Nanobody variants against a Pseudomonas TonB family protein

Target, a TonB family C-terminal domain-containing protein from Pseudomonas: MFDRYVSPAYPSALRGGRLFASVRVNYDIHHDGSVSGIRVTEQTDQKSANAVLSAVKRWRFKPWEVTEGMPATIGESVHFVFDQERRERRLRMVISWVRRGEV

Starting binder, a 120-residue nanobody (VHH): EVQLVESGGGLVQPGGSLRLSCAASGFTISSLTMAWFRQAPGKEREFVAESPTPDILAYGASVVGRFTMSRDDSKNTVYLQMNSLRAEDTAVYYCAANRGGGYGGGFDYWGQGTLVTVSS

Predicted complex (target, then binder):
Amino acid sequence: MFDRYVSPAYPSALRGGRLFASVRVNYDIHHDGSVSGIRVTEQTDQKSANAVLSAVKRWRFKPWEVTEGMPATIGESVHFVFDQERRERRLRMVISWVRRGEV
Amino acid sequence: EVQLVESGGGLVQPGGSLRLSCAASGFTISSLTMAWFRQAPGKEREFVAESPTPDILAYGASVVGRFTMSRDDSKNTVYLQMNSLRAEDTAVYYCAANRGGGYGGGFDYWGQGTLVTVSS
Repeated sequence: MFDRYVSPAYPSALRGGRLFASVRVNYDIHHDGSVSGIRVTEQTDQKSANAVLSAVKRWRFKPWEVTEGMPATIGESVHFVFDQERRERRLRMVISWVRRGEV
Repeated sequence: EVQLVESGGGLVQPGGSLRLSCAASGFTISSLTMAWFRQAPGKEREFVAESPTPDILAYGASVVGRFTMSRDDSKNTVYLQMNSLRAEDTAVYYCAANRGGGYGGGFDYWGQGTLVTVSS
């Protein structure tokens, strides 16, 4: 659960005519809620990757107690797809989180 | 005092539609990040949609193309139009607000939720 969430700045290239952008980032969530080990694993372009990185490094999660079955660190992957909502003529993000498990 | 109150939940058949509403009081939504989350029984709360700014919409991959979030700032209300509903959409749906406007703390305000059941 997020304690602090920051949305990426929408990539300027899409406002200038690029059809879509996509960025996948891996990161580790520590039991104190902090995020580290942030790296881009897939990207369509560097400007979009920079926007996503800037947001993810500001993310914080609600802390948890380390116990049997509650590890000290959990890996997660996030995938952002940026495009234009065709029907509404709005800027759109599609966001997927996938837990990678204990790290 | 700040409140978010969801409404519009209910029983619907697969393939059907529902429109959820979330009325805010005690604050103005116009400059805030507003969001929808859901929680199915025995599962973690799942991101559904957010509006970080009036011109940007974000969706979870499981709902994109089927759900549409919108705002009516004159009524201080956000909406979630849910189309092509599936059994896996069954959950309690929560409205949330982030006072940081996309920056700062997490979602600070949460509604009590409205139940959506998709079943034949």

The site has two parts: a target strand running from Leu91 to Trp97, with Arg90 just before it, and the target's N-terminal loop, from Met1 to Tyr10. In the starting design, binder Asp55, Leu57 and Tyr59 in CDR2 and framework Ala61 pair with the strand through backbone hydrogen bonds. Binder Glu50 hydrogen-bonds to target Tyr5 and Ser7, and CDR3 lies beside the same loop.

All structures and binding outcomes here are computational predictions, and none comes from an experiment. Numbering is sequential along each chain and follows no antibody scheme. Substitutions are always in the binder, and each variant is built on and compared with the template, meaning the best design up to that point.

Following Leu57Tyr, the target is predicted to be bound far better than by the starting template. Like the leucine, this CDR2 tyrosine rests against target Arg90 and pairs its backbone with target Leu91 and Met93. The difference lies nearby: binder Tyr59 and the backbone of binder Met69 gain hydrogen bonds to Arg90, while the backbone of binder Pro54 loses its own. The aromatic ring may hold the flat, charged end of the arginine where these new partners can reach it. Leu57Tyr is carried forward.

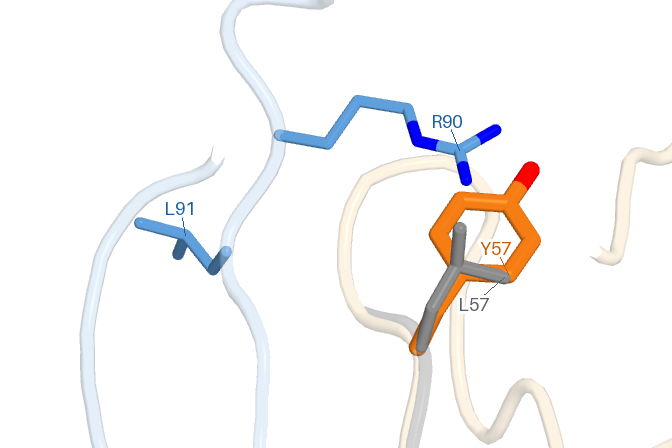
Leu57Tyr beside target Arg90 and Leu91, with the old side chain in gray, the new one in orange and target residues in blue. Each close-up shows one of several predicted models, with close polar atoms joined by dashes; the text goes by what most predictions agree on, which may be fewer bonds.

A quick pass on Ile56Thr + Tyr57Leu + Asn98Asp suggests that it badly hurts predicted binding. In the template, Ile56 lies against target Tyr10 and Leu91, Tyr57 against target Arg90, and Asn98 grazes target Tyr5. The variant cannot be placed reliably on the target, so its contacts are unknown. Undoing the tyrosine probably contributes, though the three effects cannot be separated. The template is unchanged.

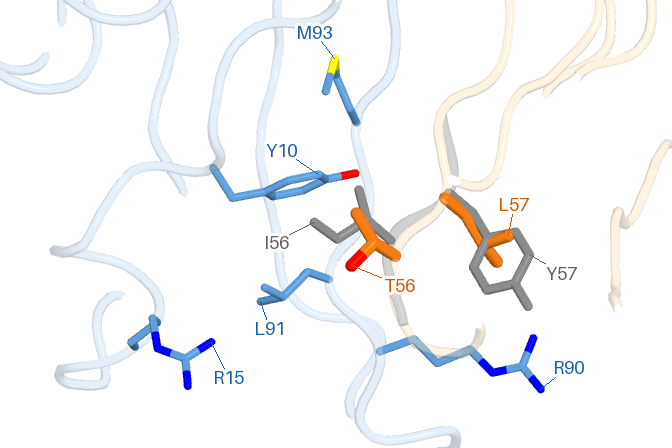
Tyr57Leu and Ile56Thr, with target Tyr10, Arg90, Leu91 and Met93.

Gly105Ser is worth a look, because it impairs modelled binding to the target. The CDR3 glycine makes a backbone hydrogen bond with target Tyr5, whereas serine only brushes target Arg4 and Tyr5. Glycine's flexibility may be what allows that bond. The template keeps Gly105.

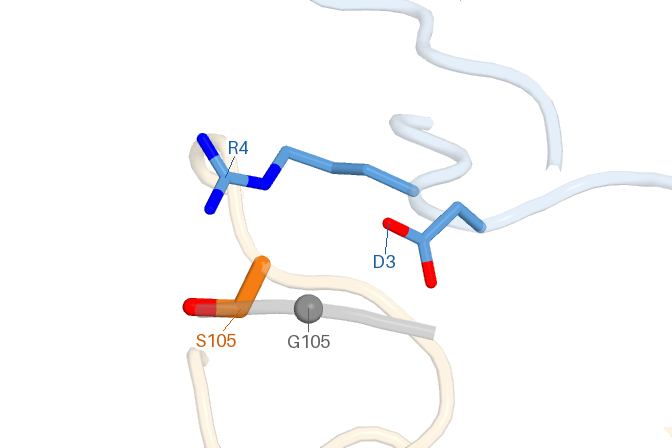
Gly105Ser, with target Asp3 and Arg4.

With the template as the baseline, Ile56Phe + Tyr103Pro + Gly105Ser raises predicted affinity. Binder Phe56 keeps the isoleucine's contacts with target Tyr10 and Leu91 and also reaches target Met93. Binder Pro103 gives up the tyrosine's faint contact with target Arg4 and Arg58, and position 105 again loses its backbone bond. Fuller hydrophobic packing by the ring is a plausible cause, since Gly105Ser alone is unfavorable, but the proline could also help by stiffening CDR3. All three substitutions enter the template.

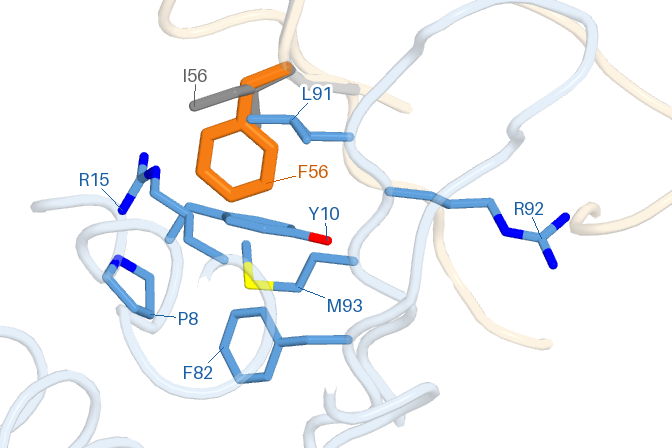
Ile56Phe, with target Tyr10, Phe82, Leu91 and Met93.

After Phe56Val + Asn98Tyr + Gly102Glu, the target is expected to be bound less well than by the template. The smaller valine still meets target Tyr10 and Leu91 but falls short of Met93. Binder Tyr98 loses the asparagine's hydrogen bond to the backbone of target Tyr5, and binder Glu102 finds no lasting partner where glycine grazes target Arg4. A salt bridge gained between binder Asp55 and target Arg15 apparently does not compensate. None of the three is kept.

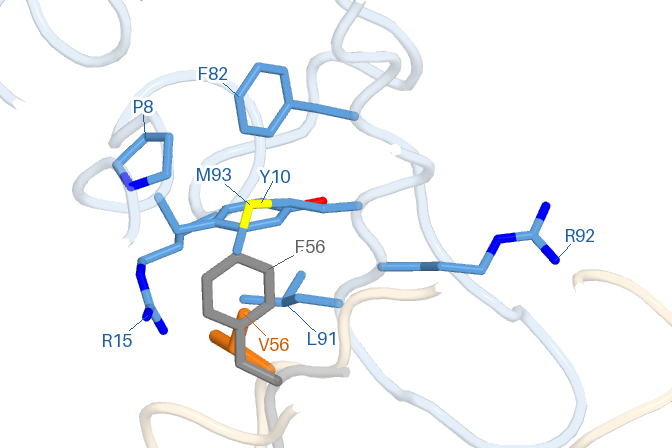
Phe56Val, with target Tyr10, Arg15, Leu91 and Met93.

On a quick pass, Thr33Arg seems to hurt computed binding severely. This CDR1 position is marginal either way: threonine skims target Ser7, and arginine skims target Tyr5 and Ser7. The losses are in CDR3, where Asn98 and Gly106 lose their hydrogen bonds to the backbones of target Tyr5 and Asp3, respectively, and binder Phe107 no longer lies against Tyr5. The long, charged side chain may unsettle the neighboring loop. Thr33 stays.

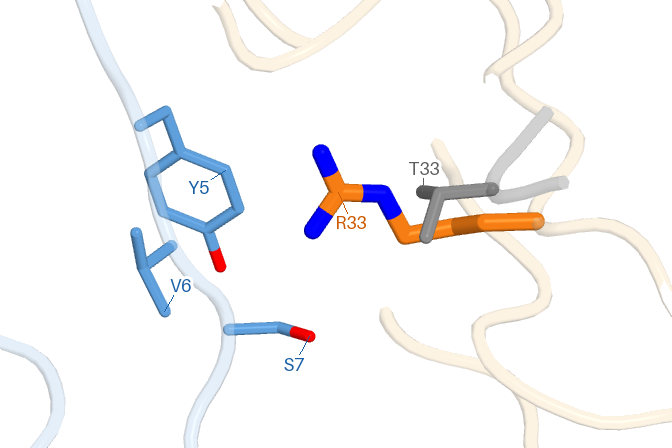
Thr33Arg, with target Tyr5, Val6 and Ser7.

Gly106Arg deserves a look, because it greatly impairs predicted binding. The glycine's backbone bond with target Asp3 gives way to a glancing contact with target Tyr5, and binder Asn98 and Phe107 both lose their hold on that tyrosine. A bulky residue here probably keeps CDR3 from settling against the target loop. The substitution is dropped.

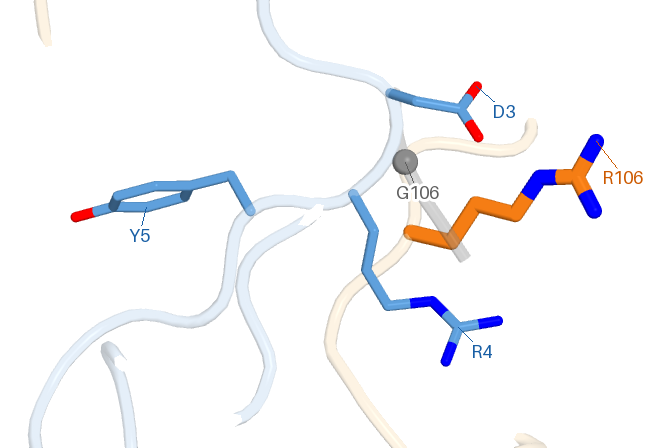
Gly106Arg, with target Asp3, Arg4 and Tyr5.

Relative to the template, Thr33Gln keeps predicted affinity near baseline. Glutamine lightly touches target Tyr5 and Ser7, as arginine does, and the hydrogen bonds from binder Asn98 and Gly106 again disappear. This time, however, binder Phe107 stays against Tyr5, and binder Glu44 gains a hydrogen bond to the backbone of target Met1. The comparison suggests that the aromatic packing matters more than the lost bonds. The template retains threonine.

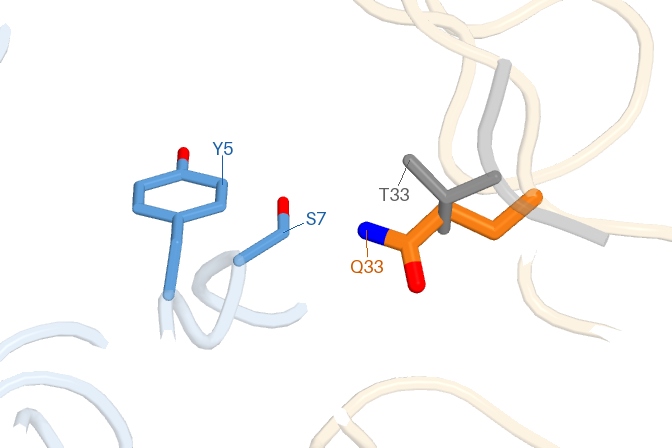
Thr33Gln, with target Tyr5 and Ser7.

Following Gly101Asp, the target is predicted to be bound about as well as by the template. The CDR3 glycine has no persistent contact, while aspartate forms salt bridges with target Arg4 and Arg58. Such charge pairs may only repay the cost of shedding water and ordering flexible side chains. The substitution is not carried forward.

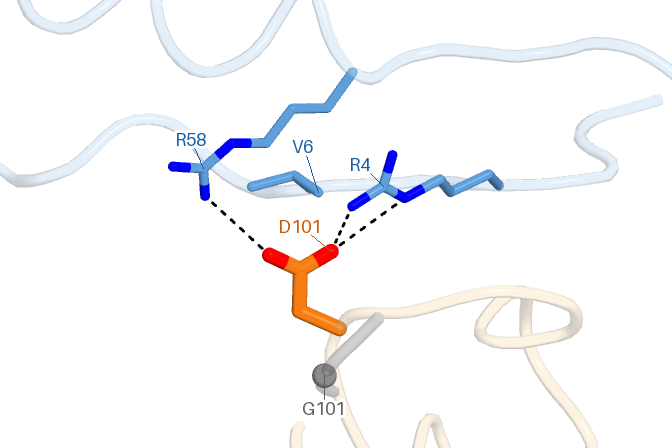
Gly101Asp, with target Arg4, Val6 and Arg58.

A quick pass on Ser105Thr finds it roughly neutral for modelled binding. Serine grazes target Asp3, Arg4 and Tyr5, and threonine grazes only Asp3 and Arg4. With the glycine's backbone bond already gone, an extra methyl group seems to have little to disturb. Ser105 remains.

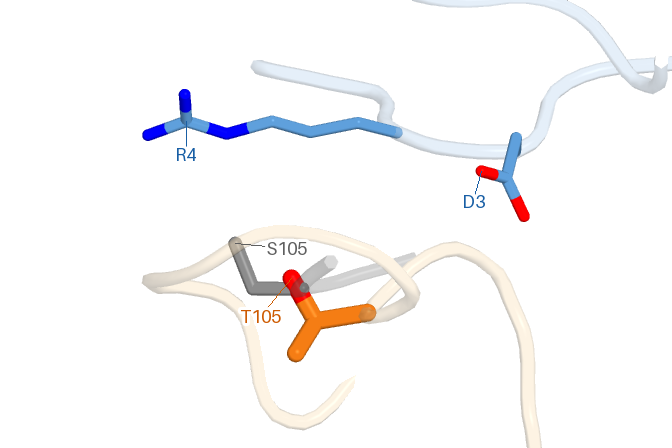
Ser105Thr, with target Asp3 and Arg4.

Ala58Gly is worth a look, because it improves predicted binding to the target. The CDR2 alanine presses on target Met93, which glycine hardly reaches. In exchange, binder Glu50 now packs against Met93, and binder Phe56 against target Phe82. Removing the methyl group appears to let larger neighbors fit more closely. Gly58 joins the template.

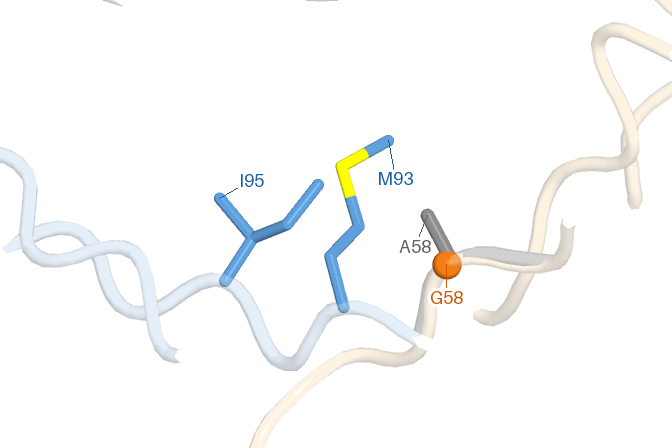
Ala58Gly, with target Met93 and Ile95.

With the template as the baseline, Glu50Lys + Pro52Val + Tyr57Trp lowers computed affinity. The binder adopts a different pose. Its Lys50 merely brushes target Ser96, giving up the glutamate's hydrogen bonds to target Tyr5 and Ser7, and its Val52 loses the proline's contact with Ser7. Binder Trp57 leaves target Arg90 to lie against target Glu76, Trp97 and Arg99, pairing its backbone with Trp97 instead of Leu91 and Met93. The move cannot be assigned to any one substitution, and the template stands.

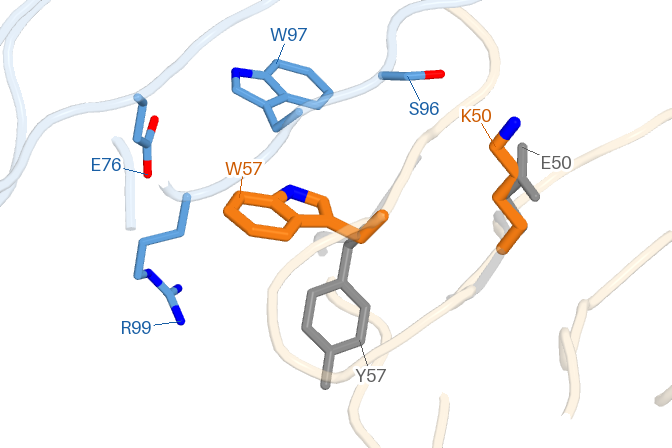
Tyr57Trp and Glu50Lys, with the old binder laid onto the new pose beside target Glu76, Ser96, Trp97 and Arg99.

After Tyr59Asp, the target is expected to be bound far worse than by the template. The tyrosine hydrogen-bonds to target Arg90, lies along target Arg92 and pairs its backbone with target Met93 and Ile95. Aspartate holds none of these contacts, the pose shifts, and binder Trp110 comes away from target Met1. Even near arginines, a short acidic side chain seems unable to replace the ring, and aspartate generally suits strands poorly. Tyr59 is retained.

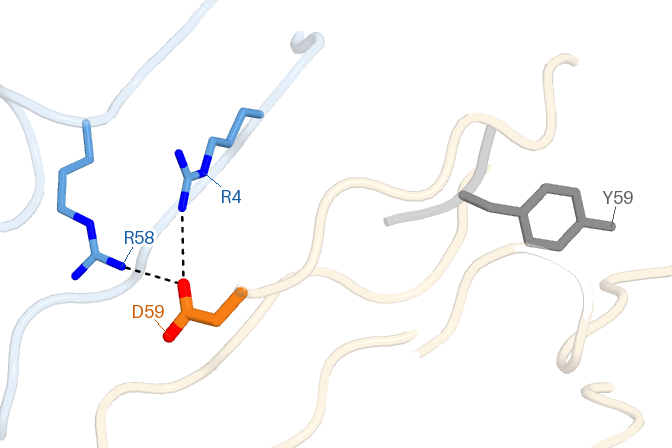
Tyr59Asp, with the old binder laid onto the new pose beside target Arg4 and Arg58.

On a quick pass, Tyr57Asn + Gly58Ala + Phe107Leu seems to hurt predicted binding greatly. Binder Asn57 keeps the strand pairing but trades packing against target Arg90 for a hydrogen bond, while binder Tyr59 loses its bond to that arginine. Binder Ala58 returns to target Met93, and the contacts gained with glycine vanish. Binder Leu107 only skims target Tyr5, against which the phenylalanine packs. These losses probably add up, despite a new contact between binder Arg45 and target Met1. The variant is set aside.

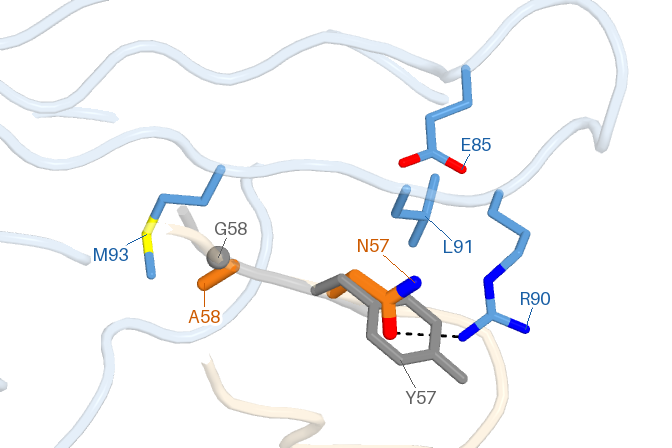
Tyr57Asn and Gly58Ala, with target Glu85, Arg90, Leu91 and Met93.

Glu50Met + Gly58Ala + Asn98Asp merits a look, because it sharply impairs modelled binding. Binder Met50 still lies against target Tyr5 but lacks the glutamate's hydrogen bonds and its contact with target Met93, where binder Ala58 again sits. Binder Asp98 loses the asparagine's bond to the Tyr5 backbone, and binder Pro52 and Phe107 no longer pack against target Ser7 and Tyr5, respectively. The grip on the target loop appears broadly loosened, with no single cause isolated. The template is unchanged.

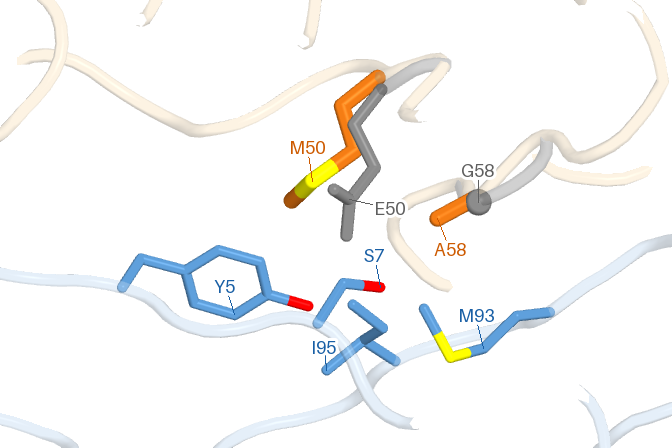
Glu50Met and Gly58Ala, with target Tyr5, Ser7, Met93 and Ile95.

Against the template, Glu50Asp lowers predicted affinity for the target. Aspartate keeps the hydrogen bond to target Tyr5 but loses the one to Ser7, along with the packing against Tyr5 and target Met93. Binder Gly106 and Trp110 also let go of target Asp3 and Met1. Since the charge is the same, reach is the likely issue. Glu50 stays.

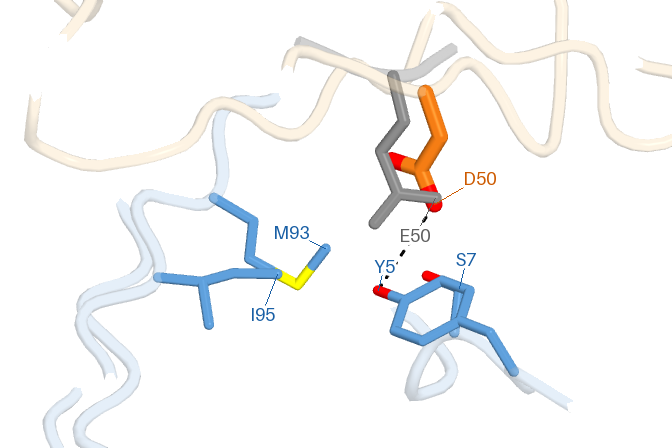
Glu50Asp, with target Tyr5, Ser7, Met93 and Ile95.

Following Tyr59Phe, the target is predicted to be bound less well than by the template. Phenylalanine preserves the contact with target Arg92 and the strand pairing, losing only the hydrogen bond to target Arg90. This points to a contribution from the tyrosine's hydroxyl, while the much larger drop with aspartate suggests that the ring matters too. The template keeps tyrosine.

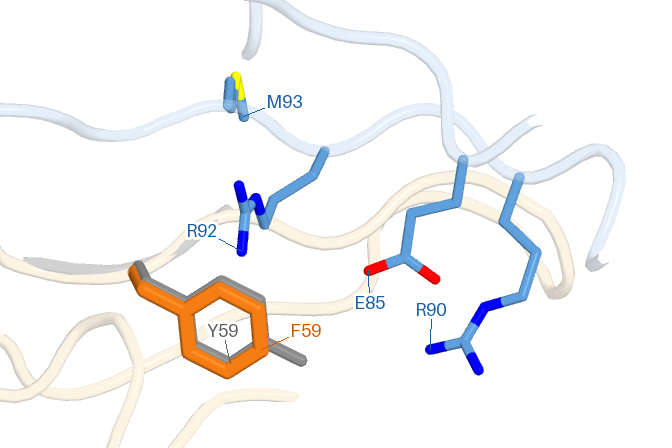
Tyr59Phe, with target Glu85, Arg90, Arg92 and Met93.

A quick pass on Phe107Leu suggests that it hurts computed binding. The CDR3 phenylalanine sits against target Tyr5, which leucine scarcely touches. Binder Asn98, Gly106 and Trp110 lose their contacts with the target loop, although binder Glu44 and Arg45 pick up target Met1 and binder Ala61 meets target Ser96. The ring may anchor this stretch of the binder. The substitution is not kept.

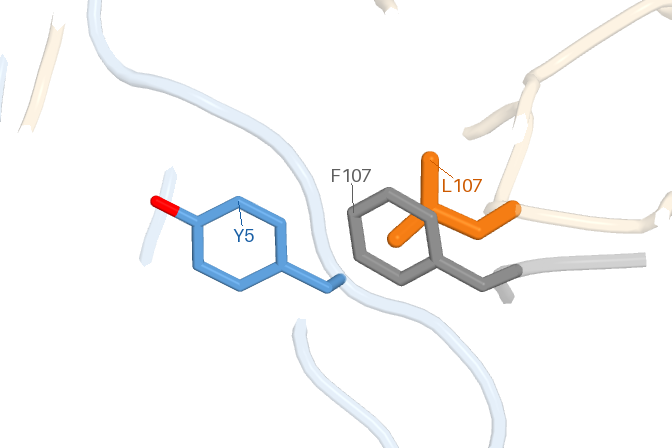
Phe107Leu, with target Tyr5.

The best design overall carries Ile56Phe + Leu57Tyr + Ala58Gly + Tyr103Pro + Gly105Ser. It is predicted to bind far better than the starting nanobody, and its interface is modelled with confidence.

Final sequence: EVQLVESGGGLVQPGGSLRLSCAASGFTISSLTMAWFRQAPGKEREFVAESPTPDFYGYGASVVGRFTMSRDDSKNTVYLQMNSLRAEDTAVYYCAANRGGGPGSGFDYWGQGTLVTVSS

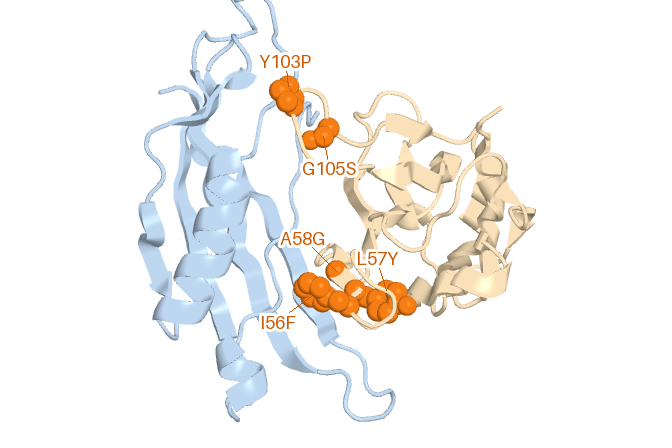
The whole final complex, with the target in pale blue, the binder in pale orange and the side chains that differ from the start as orange spheres.

The predictions favor a binder that pairs its backbone with target Leu91, Met93 and Ile95 through positions 55, 57, 59 and 61, flanked by hydrophobic contacts from framework Phe47 and Val64. Along that stretch they favor tyrosines at 57 and 59, the first lying against target Arg90 and the second hydrogen-bonding to it while resting on target Arg92. Glycine is preferred to alanine at 58, apparently to leave room around target Met93. Phenylalanine at 56 fits the patch formed by target Tyr10, Phe82, Leu91 and Met93, although no variant tests it alone.

At the target's N-terminal loop, the predictions favor glutamate at binder position 50, long enough to bond with both target Tyr5 and Ser7, and an aromatic ring at 107 against Tyr5. Extra salt bridges from position 101 bring no clear gain, and Ser105 is carried along without evidence that it helps. The changes to avoid, by these predictions, are arginine at 33 or 106, a shorter acid at 50, loss of the ring at 57, 59 or 107, and loss of the hydroxyl at 59.